# Questions on an Antibody Fv Against Ubiquitin-Related Modifier 1

Our starting design is an antibody Fv with no reliably predicted position on its target, ubiquitin-related modifier 1 from saccharomyceta. Every structure and binding outcome here is computed rather than measured.

Target: MSLPVKLEFLTNSCKSGGLDVIFGGERYHKISLESNTDGSPVKLRDLIKYIVDNMIKDEKDINVFLENGTIRPGILTLINDTDWELEGEEEYELEAGDVIAFTSTLHGG

Starting design: VH: EVQLLESGPGLVKPSQTLSLTCTVSGGSDDRYEINLSWIRQHPGKGLEWIGYIFHGETTYYNPSLKSRVAMSVDTSKNQFSLTLSSVTAADTAVYYCAREVLIYLPEIIWGQGTLVTVSS VL: DIQMTQSPSSLSASVGDRVTIACRASQSVSGWLNWYQQKPGKAPKLLIYAASSLQSGVPSRFSGSGSGTDFTLTISSVRPEDFATYFCQQDASSSWTFGQGTKVDIK

Predicted structure:
Amino acid sequence: MSLPVKLEFLTNSCKSGGLDVIFGGERYHKISLESNTDGSPVKLRDLIKYIVDNMIKDEKDINVFLENGTIRPGILTLINDTDWELEGEEEYELEAGDVIAFTSTLHGG
Amino acid sequence: EVQLLESGPGLVKPSQTLSLTCTVSGGSDDRYEINLSWIRQHPGKGLEWIGYIFHGETTYYNPSLKSRVAMSVDTSKNQFSLTLSSVTAADTAVYYCAREVLIYLPEIIWGQGTLVTVSS
Amino acid sequence: DIQMTQSPSSLSASVGDRVTIACRASQSVSGWLNWYQQKPGKAPKLLIYAASSLQSGVPSRFSGSGSGTDFTLTISSVRPEDFATYFCQQDASSSWTFGQGTKVDIK
């Protein structure tokens, strides 16, 4: 069973060159996540893996998105407009129609 | 090249059920996520979304129409269908089907549309 | 439902003019905003998706901008083939809604 999810790759800077750059300049994406083969819930960690494996085109850009195997600390991660820390971070169980936003906050712009 | 064609009766009497079929021809790639949508356009007015079938499995309907609408897919015939029950003159419109590919660069192809008139 | 309101409802322009069409959402749609062109007797054609991304095959004189509730479609130098009605549409929610349309007449 496929799970529809919307992704946003944004920046808090008025300058160009935010997270959307590593995704070909496309800020907004509709994707479908496949159910886990063992029947376990599809989690935010599965989404992060999907993004890295399928959406980051240049391997050197992975470090723009990940640090130490997880989302870089300078990226604000929102689940339906709520900080992911309040929703269980990587253990959050995704629901159909969820909106996951990643906003870069690292530059002084 | 993908093409969509709507078919069904052009005239339906009030209180009857409107039935339309969209036939999809050309390159169908079953590896991509597909939305199959119905949209209508009332005479001299704007567009109203009726619903879509996400990935051939899950239906989403316009809340204002949800109680009267049903959609289905027949993959063996490359067709998807709309039924709208208990029609009135307010359901008179040009009905379009559309096919949206959901990969990160979305594309959407619309059919040519078919006029359905609800009249006594 | 998210209401989409376009302005103006119609306009006339000469070839070469810059045309702008506004679209306002009743609540934030973030960047989930599309623009369509519809010519008489034809189905709508997608021009702009994700507020500002130009669909393949669409001339570069078309551009979109905005985020949240306020969006603009711009035609930098209008051509005779741009006579059409233009619609904005949000797909931020699972229930799509369209603006009422803006008719552009070319003189």

HC and LC mark the binder's heavy and light chains, each numbered sequentially. Every round begins from the running best.

## Round 1

Q: What does HC E33N do to affinity for the target?

A: Predicted affinity decreases, so we keep the starting design. The substitution removes a negative charge from CDR-H1, but neither version docks clearly enough to show why that matters.

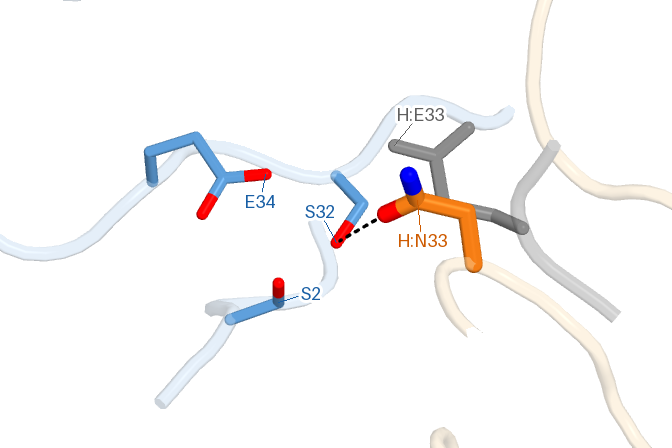
HC E33N with target S2, S32 and E34, showing the old side chain in gray, the new in orange and target residues in blue. Each close-up shows one of several predicted models, with close polar atoms joined by dashes; the description keeps to bonds found in a majority of the models.

## Round 2

Q: If built, would HC L102H + LC G31Y beat the running best?

A: Probably not; it is predicted to fall short. CDR-H3 gains a polar ring and CDR-L1 a bulky one, but the placement remains too uncertain to blame either.

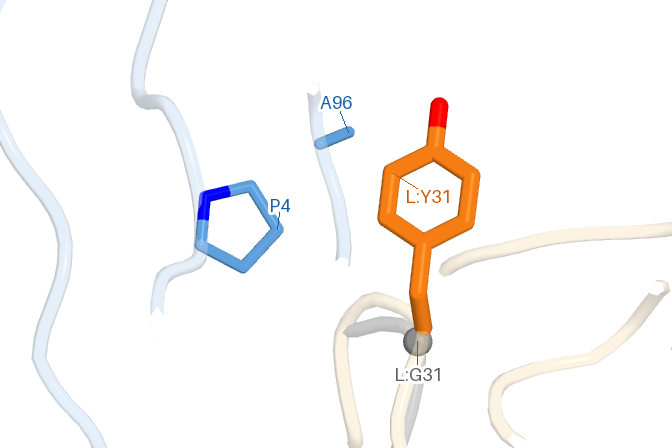
LC G31Y with target P4 and A96, the old binder overlaid on the new pose.

## Round 3

Q: In your view, does HC E33Y + LC D91Q make the binder stick better?

A: No, modelled binding worsens. CDR-H1 and CDR-L3 each give up an acid, though no dependable contacts tie the loss to charge.

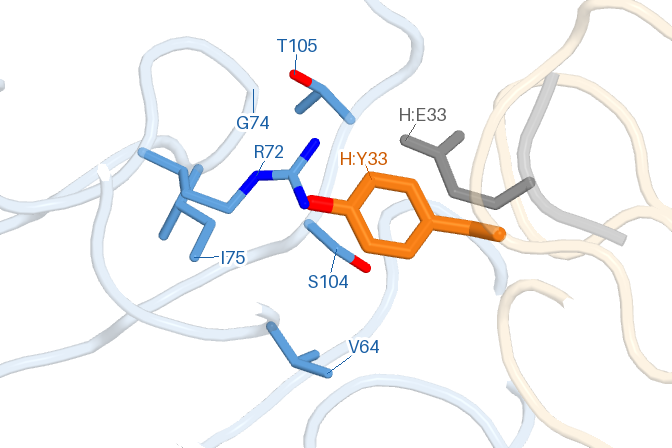
HC E33Y with target V64, R72 and I75, the old binder overlaid on the new pose.

## Round 4

Q: How does LC S30Y + LC G31N affect affinity?

A: Computed affinity falls. Neighbouring small residues in CDR-L1 both grow, and with the docking unresolved we cannot identify the cause.

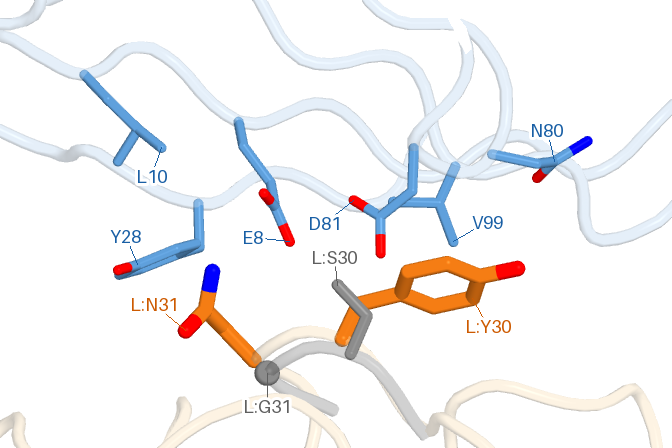
LC S30Y + LC G31N with target E8, Y28 and D81, the old binder overlaid on the new pose.

## Round 5

Q: Would LC G31S outdo the running best?

A: Probably not; we expect weaker binding. Serine allows fewer backbone shapes than glycine, so CDR-L1 may need that freedom, but no reliable structure confirms it.

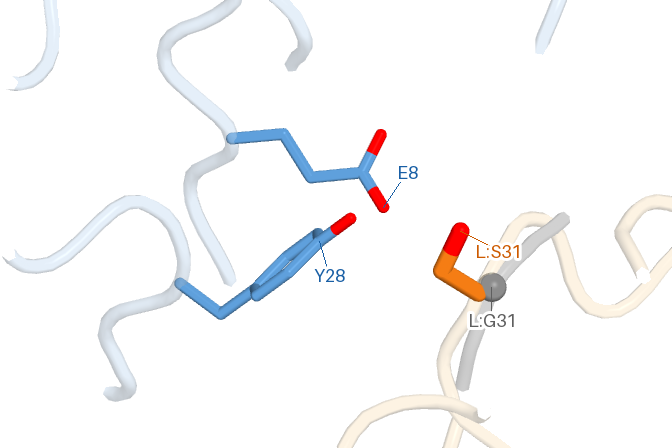
LC G31S with target E8 and Y28, the old binder overlaid on the new pose.

## Round 6

Q: Would you say HC F54Y tightens the binder's hold?

A: No, predicted binding gets worse, and the starting design stays. A CDR-H2 ring gains a hydroxyl, but the unsettled docking offers no explanation.

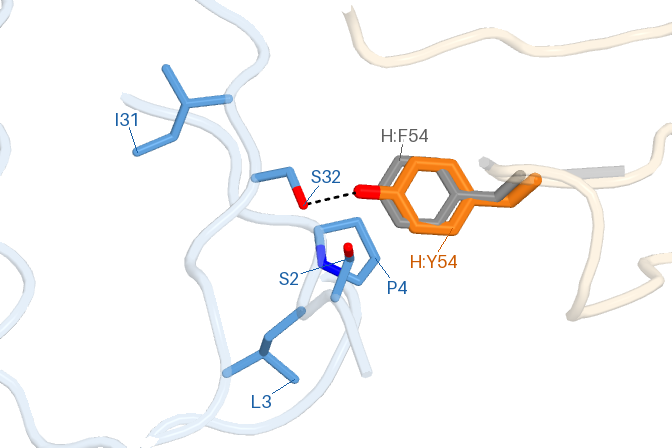
HC F54Y with target S2, L3, P4, I31 and S32.

## Round 7

Q: What is the effect of LC A92R on affinity?

A: Predicted affinity increases greatly, making this the running best. The previously unplaced binder now has a defined site. Its CDR-L3 arginine forms salt bridges with target E8 and D81 and rests against target V99. A long, positive side chain plausibly suits this acidic patch, where alanine offers neither reach nor charge.

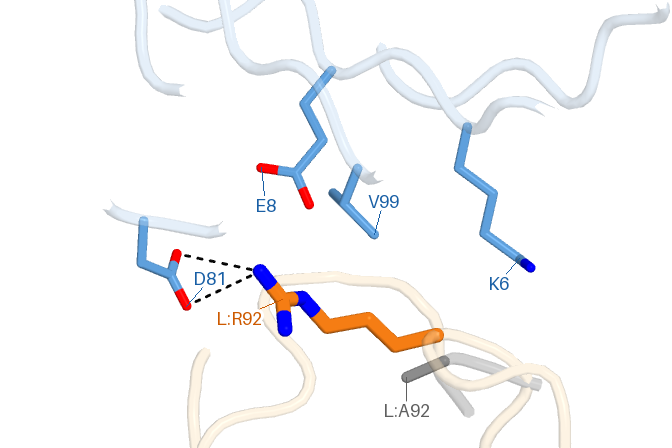
LC A92R with target K6, E8, D81 and V99.

## Round 8

Q: Suppose we build HC Y32S + HC Y104Q: does it beat the running best?

A: Most likely, yes; predicted binding improves, and both carry forward. Neither tyrosine has a consistent target contact, and nor does the new HC S32. HC Q104 grazes target F23, G24 and E26, while HC L102 now leans on target K30. Shedding unused bulk may help the loops settle, but we cannot divide the credit.

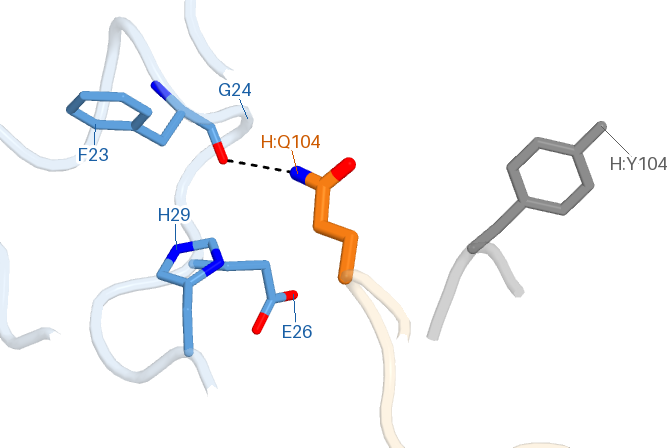
HC Y104Q with target F23, G24, E26 and H29, the old binder overlaid on the new pose.

## Round 9

Q: Do you think HC E33D helps the binder stick?

A: Yes, modelled binding improves, and we keep it. Glutamate packs against target S32, which the shorter aspartate only brushes. Next door, HC S32 gains hydrogen bonds from its backbone to target S2 and S32, and also bonds to target E34. These may outweigh the lost packing between HC Y60 and target P4.

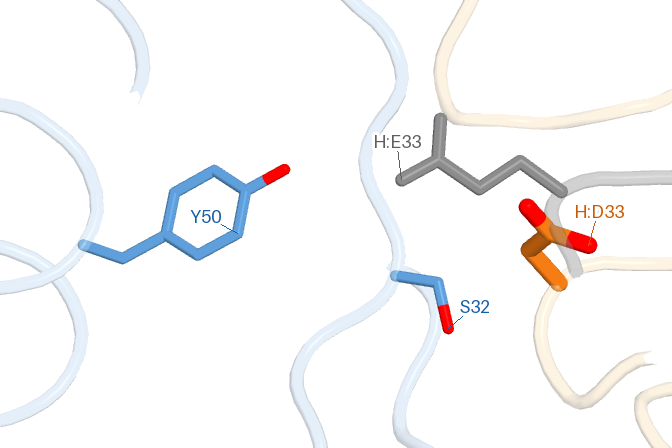
HC E33D with target S32 and Y50.

## Round 10

Q: How does affinity respond to HC T58L + HC Y60A?

A: No discernible effect is predicted, so the running best stands. HC T58 skims target M1 and A96, whereas leucine packs against target P4 and A96. Neither residue at HC position 60 holds a steady contact. The contacts do not explain why the added packing brings no net gain.

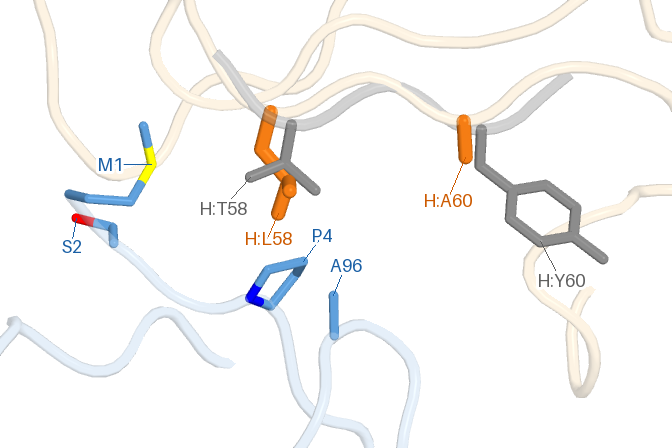
HC T58L + HC Y60A with target M1, S2, P4 and A96.

## Round 11

Q: Would a binder carrying LC R92E + LC S93R surpass the running best?

A: Probably not; it is predicted to fall far short. LC position 92 loses its salt bridges and its contact with target V99, and now puts a negative charge beside target D81. LC position 93, formerly just grazing target K6, bridges to D81 instead.

The backbone of LC 91–93 gains hydrogen bonds to target K6, but HC E100 and HC L102 lose packing. Moving the arginine next door apparently cannot offset the charge reversal.

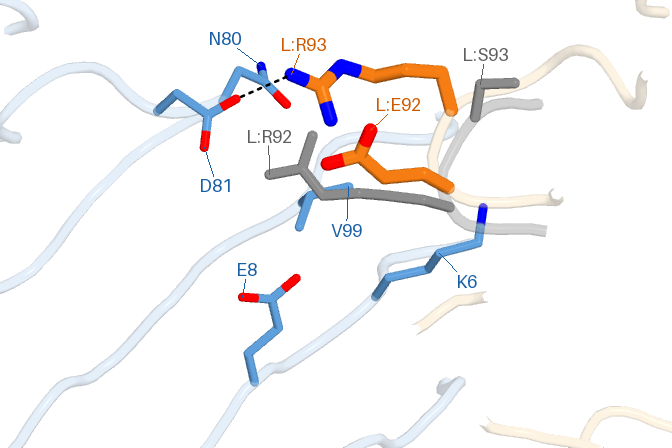
LC R92E + LC S93R with target K6, E8, D81 and V99.

## Round 12

Q: What is your view of HC F54N + LC S93G: does it improve binding?

A: No, computed binding is far worse. HC F54 lies across target S2, L3 and P4, while asparagine only hydrogen-bonds to S2. The backbones of LC G93 and LC D91 bond to target K6, which LC S93 merely brushes, but HC S32, HC L102 and LC D91 each lose contacts elsewhere. Hydrogen bonds seem a poor exchange for the ring's packing, although the glycine may share the blame.

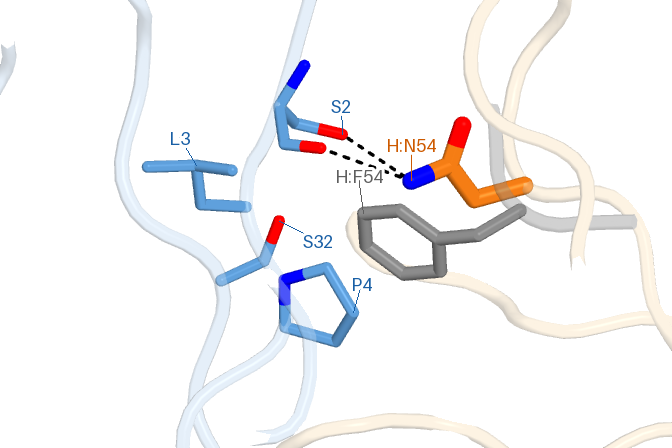
HC F54N with target S2, L3, P4 and S32.

## Round 13

Q: What happens to affinity with HC E100Y + HC L105E?

A: Predicted affinity drops sharply. HC E100 packs against target K30 and forms a salt bridge with it, and HC L105 rests on target E26. Neither replacement keeps a stable contact, and HC S32, F54 and L102 lose contacts too. Tyrosine cannot balance the lysine's charge, and the new glutamate may be repelled by target E26; either could contribute.

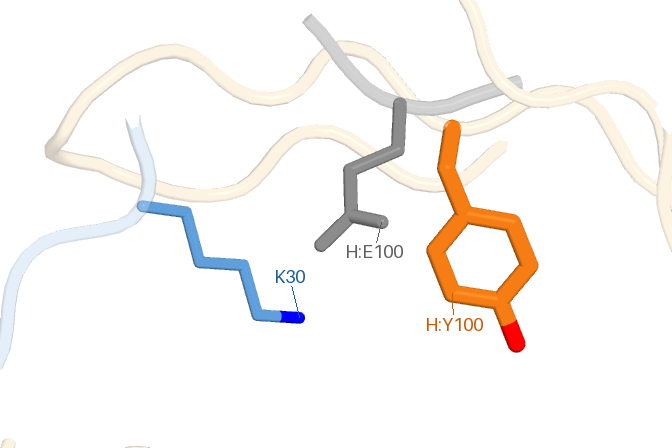
HC E100Y with target K30.

## Round 14

Q: If made, would HC T58L + HC I103G bind better than the running best?

A: Most likely, yes; the prediction improves, and we adopt both. Leucine packs against target M1 and P4, where threonine only skims M1 and A96. In CDR-H3, isoleucine's glancing contact with target K30 becomes a backbone-to-backbone hydrogen bond, perhaps because glycine lets the loop approach the strand. Round 10 hints that leucine is insufficient, but neither substitution is tested alone. HC S32 loses its bond to target S2.

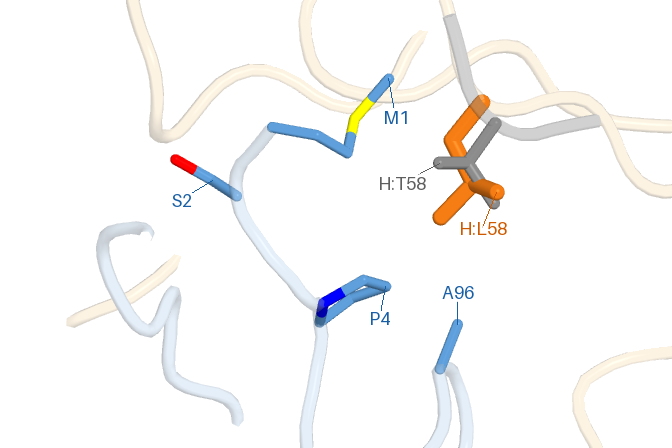
HC T58L with target M1, S2, P4 and A96.

## Round 15

Q: Do you expect HC D33E to make the binder stick better?

A: No, predicted binding stays roughly level, and aspartate remains. Both acids only brush target S32, and HC H55 loses its bond to the backbone of target S2. Aspartate's earlier advantage may depend on the surrounding residues.

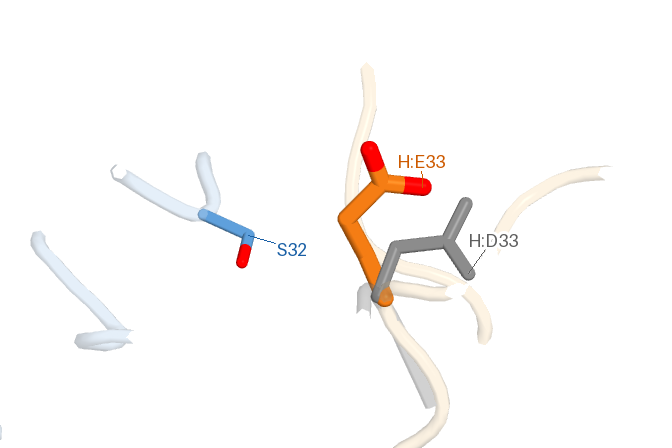
HC D33E with target S32.

## Round 16

Q: How would you judge the effect of HC D33N + HC F54V on affinity?

A: Modelled affinity decreases, so neither is kept. HC position 33 grazes target S32 either way. Phenylalanine covers target S2, L3, P4 and S32, but valine scarcely reaches S2. HC H55 loses its hydrogen bonds to target S2 and HC L58 leaves target P4, although HC Y60 gains target A96. Valine is probably too small, but the lost charge may also matter.

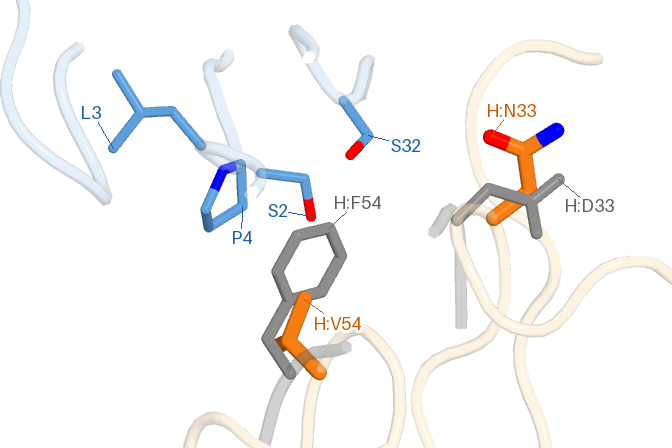
HC D33N + HC F54V with target S2, L3, P4 and S32.

## What does this target want?

The overall best comes from round 14 and is predicted to bind far better than the start, with a confidently modelled interface. It carries HC Y32S + HC E33D + HC T58L + HC I103G + HC Y104Q + LC A92R.

Final design: VH: EVQLLESGPGLVKPSQTLSLTCTVSGGSDDRSDINLSWIRQHPGKGLEWIGYIFHGELTYYNPSLKSRVAMSVDTSKNQFSLTLSSVTAADTAVYYCAREVLGQLPEIIWGQGTLVTVSS VL: DIQMTQSPSSLSASVGDRVTIACRASQSVSGWLNWYQQKPGKAPKLLIYAASSLQSGVPSRFSGSGSGTDFTLTISSVRPEDFATYFCQQDRSSSWTFGQGTKVDIK

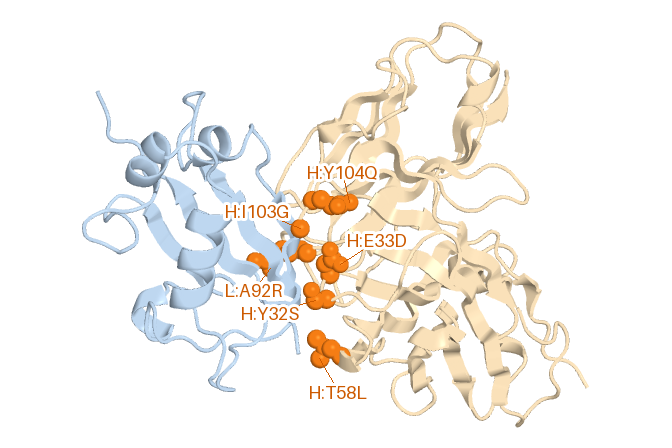
The final complex, with the target pale blue, the binder pale orange and side chains that differ from the start as orange spheres.

The predictions favor matched charges. The clearest case is arginine at LC 92, facing target E8 and D81. Acids at HC 100 and LC 91 pair with target K30.

They also favor broad packing over the target's N-terminus, with phenylalanine at HC 54 and leucines at HC 58 and 102 gathered around target P4. LC W32, never varied, spreads across target K6, E8 and Y28 through K30. Small residues at HC 32 and 103 appear to suit backbone hydrogen bonding to target S32 and K30.

The predictions discourage an acid at LC 92 or HC 105, removing the acid at HC 100, and replacing HC F54 or LC G31. Much of that evidence comes from paired substitutions or uncertain docking, so the cost at each position remains an inference.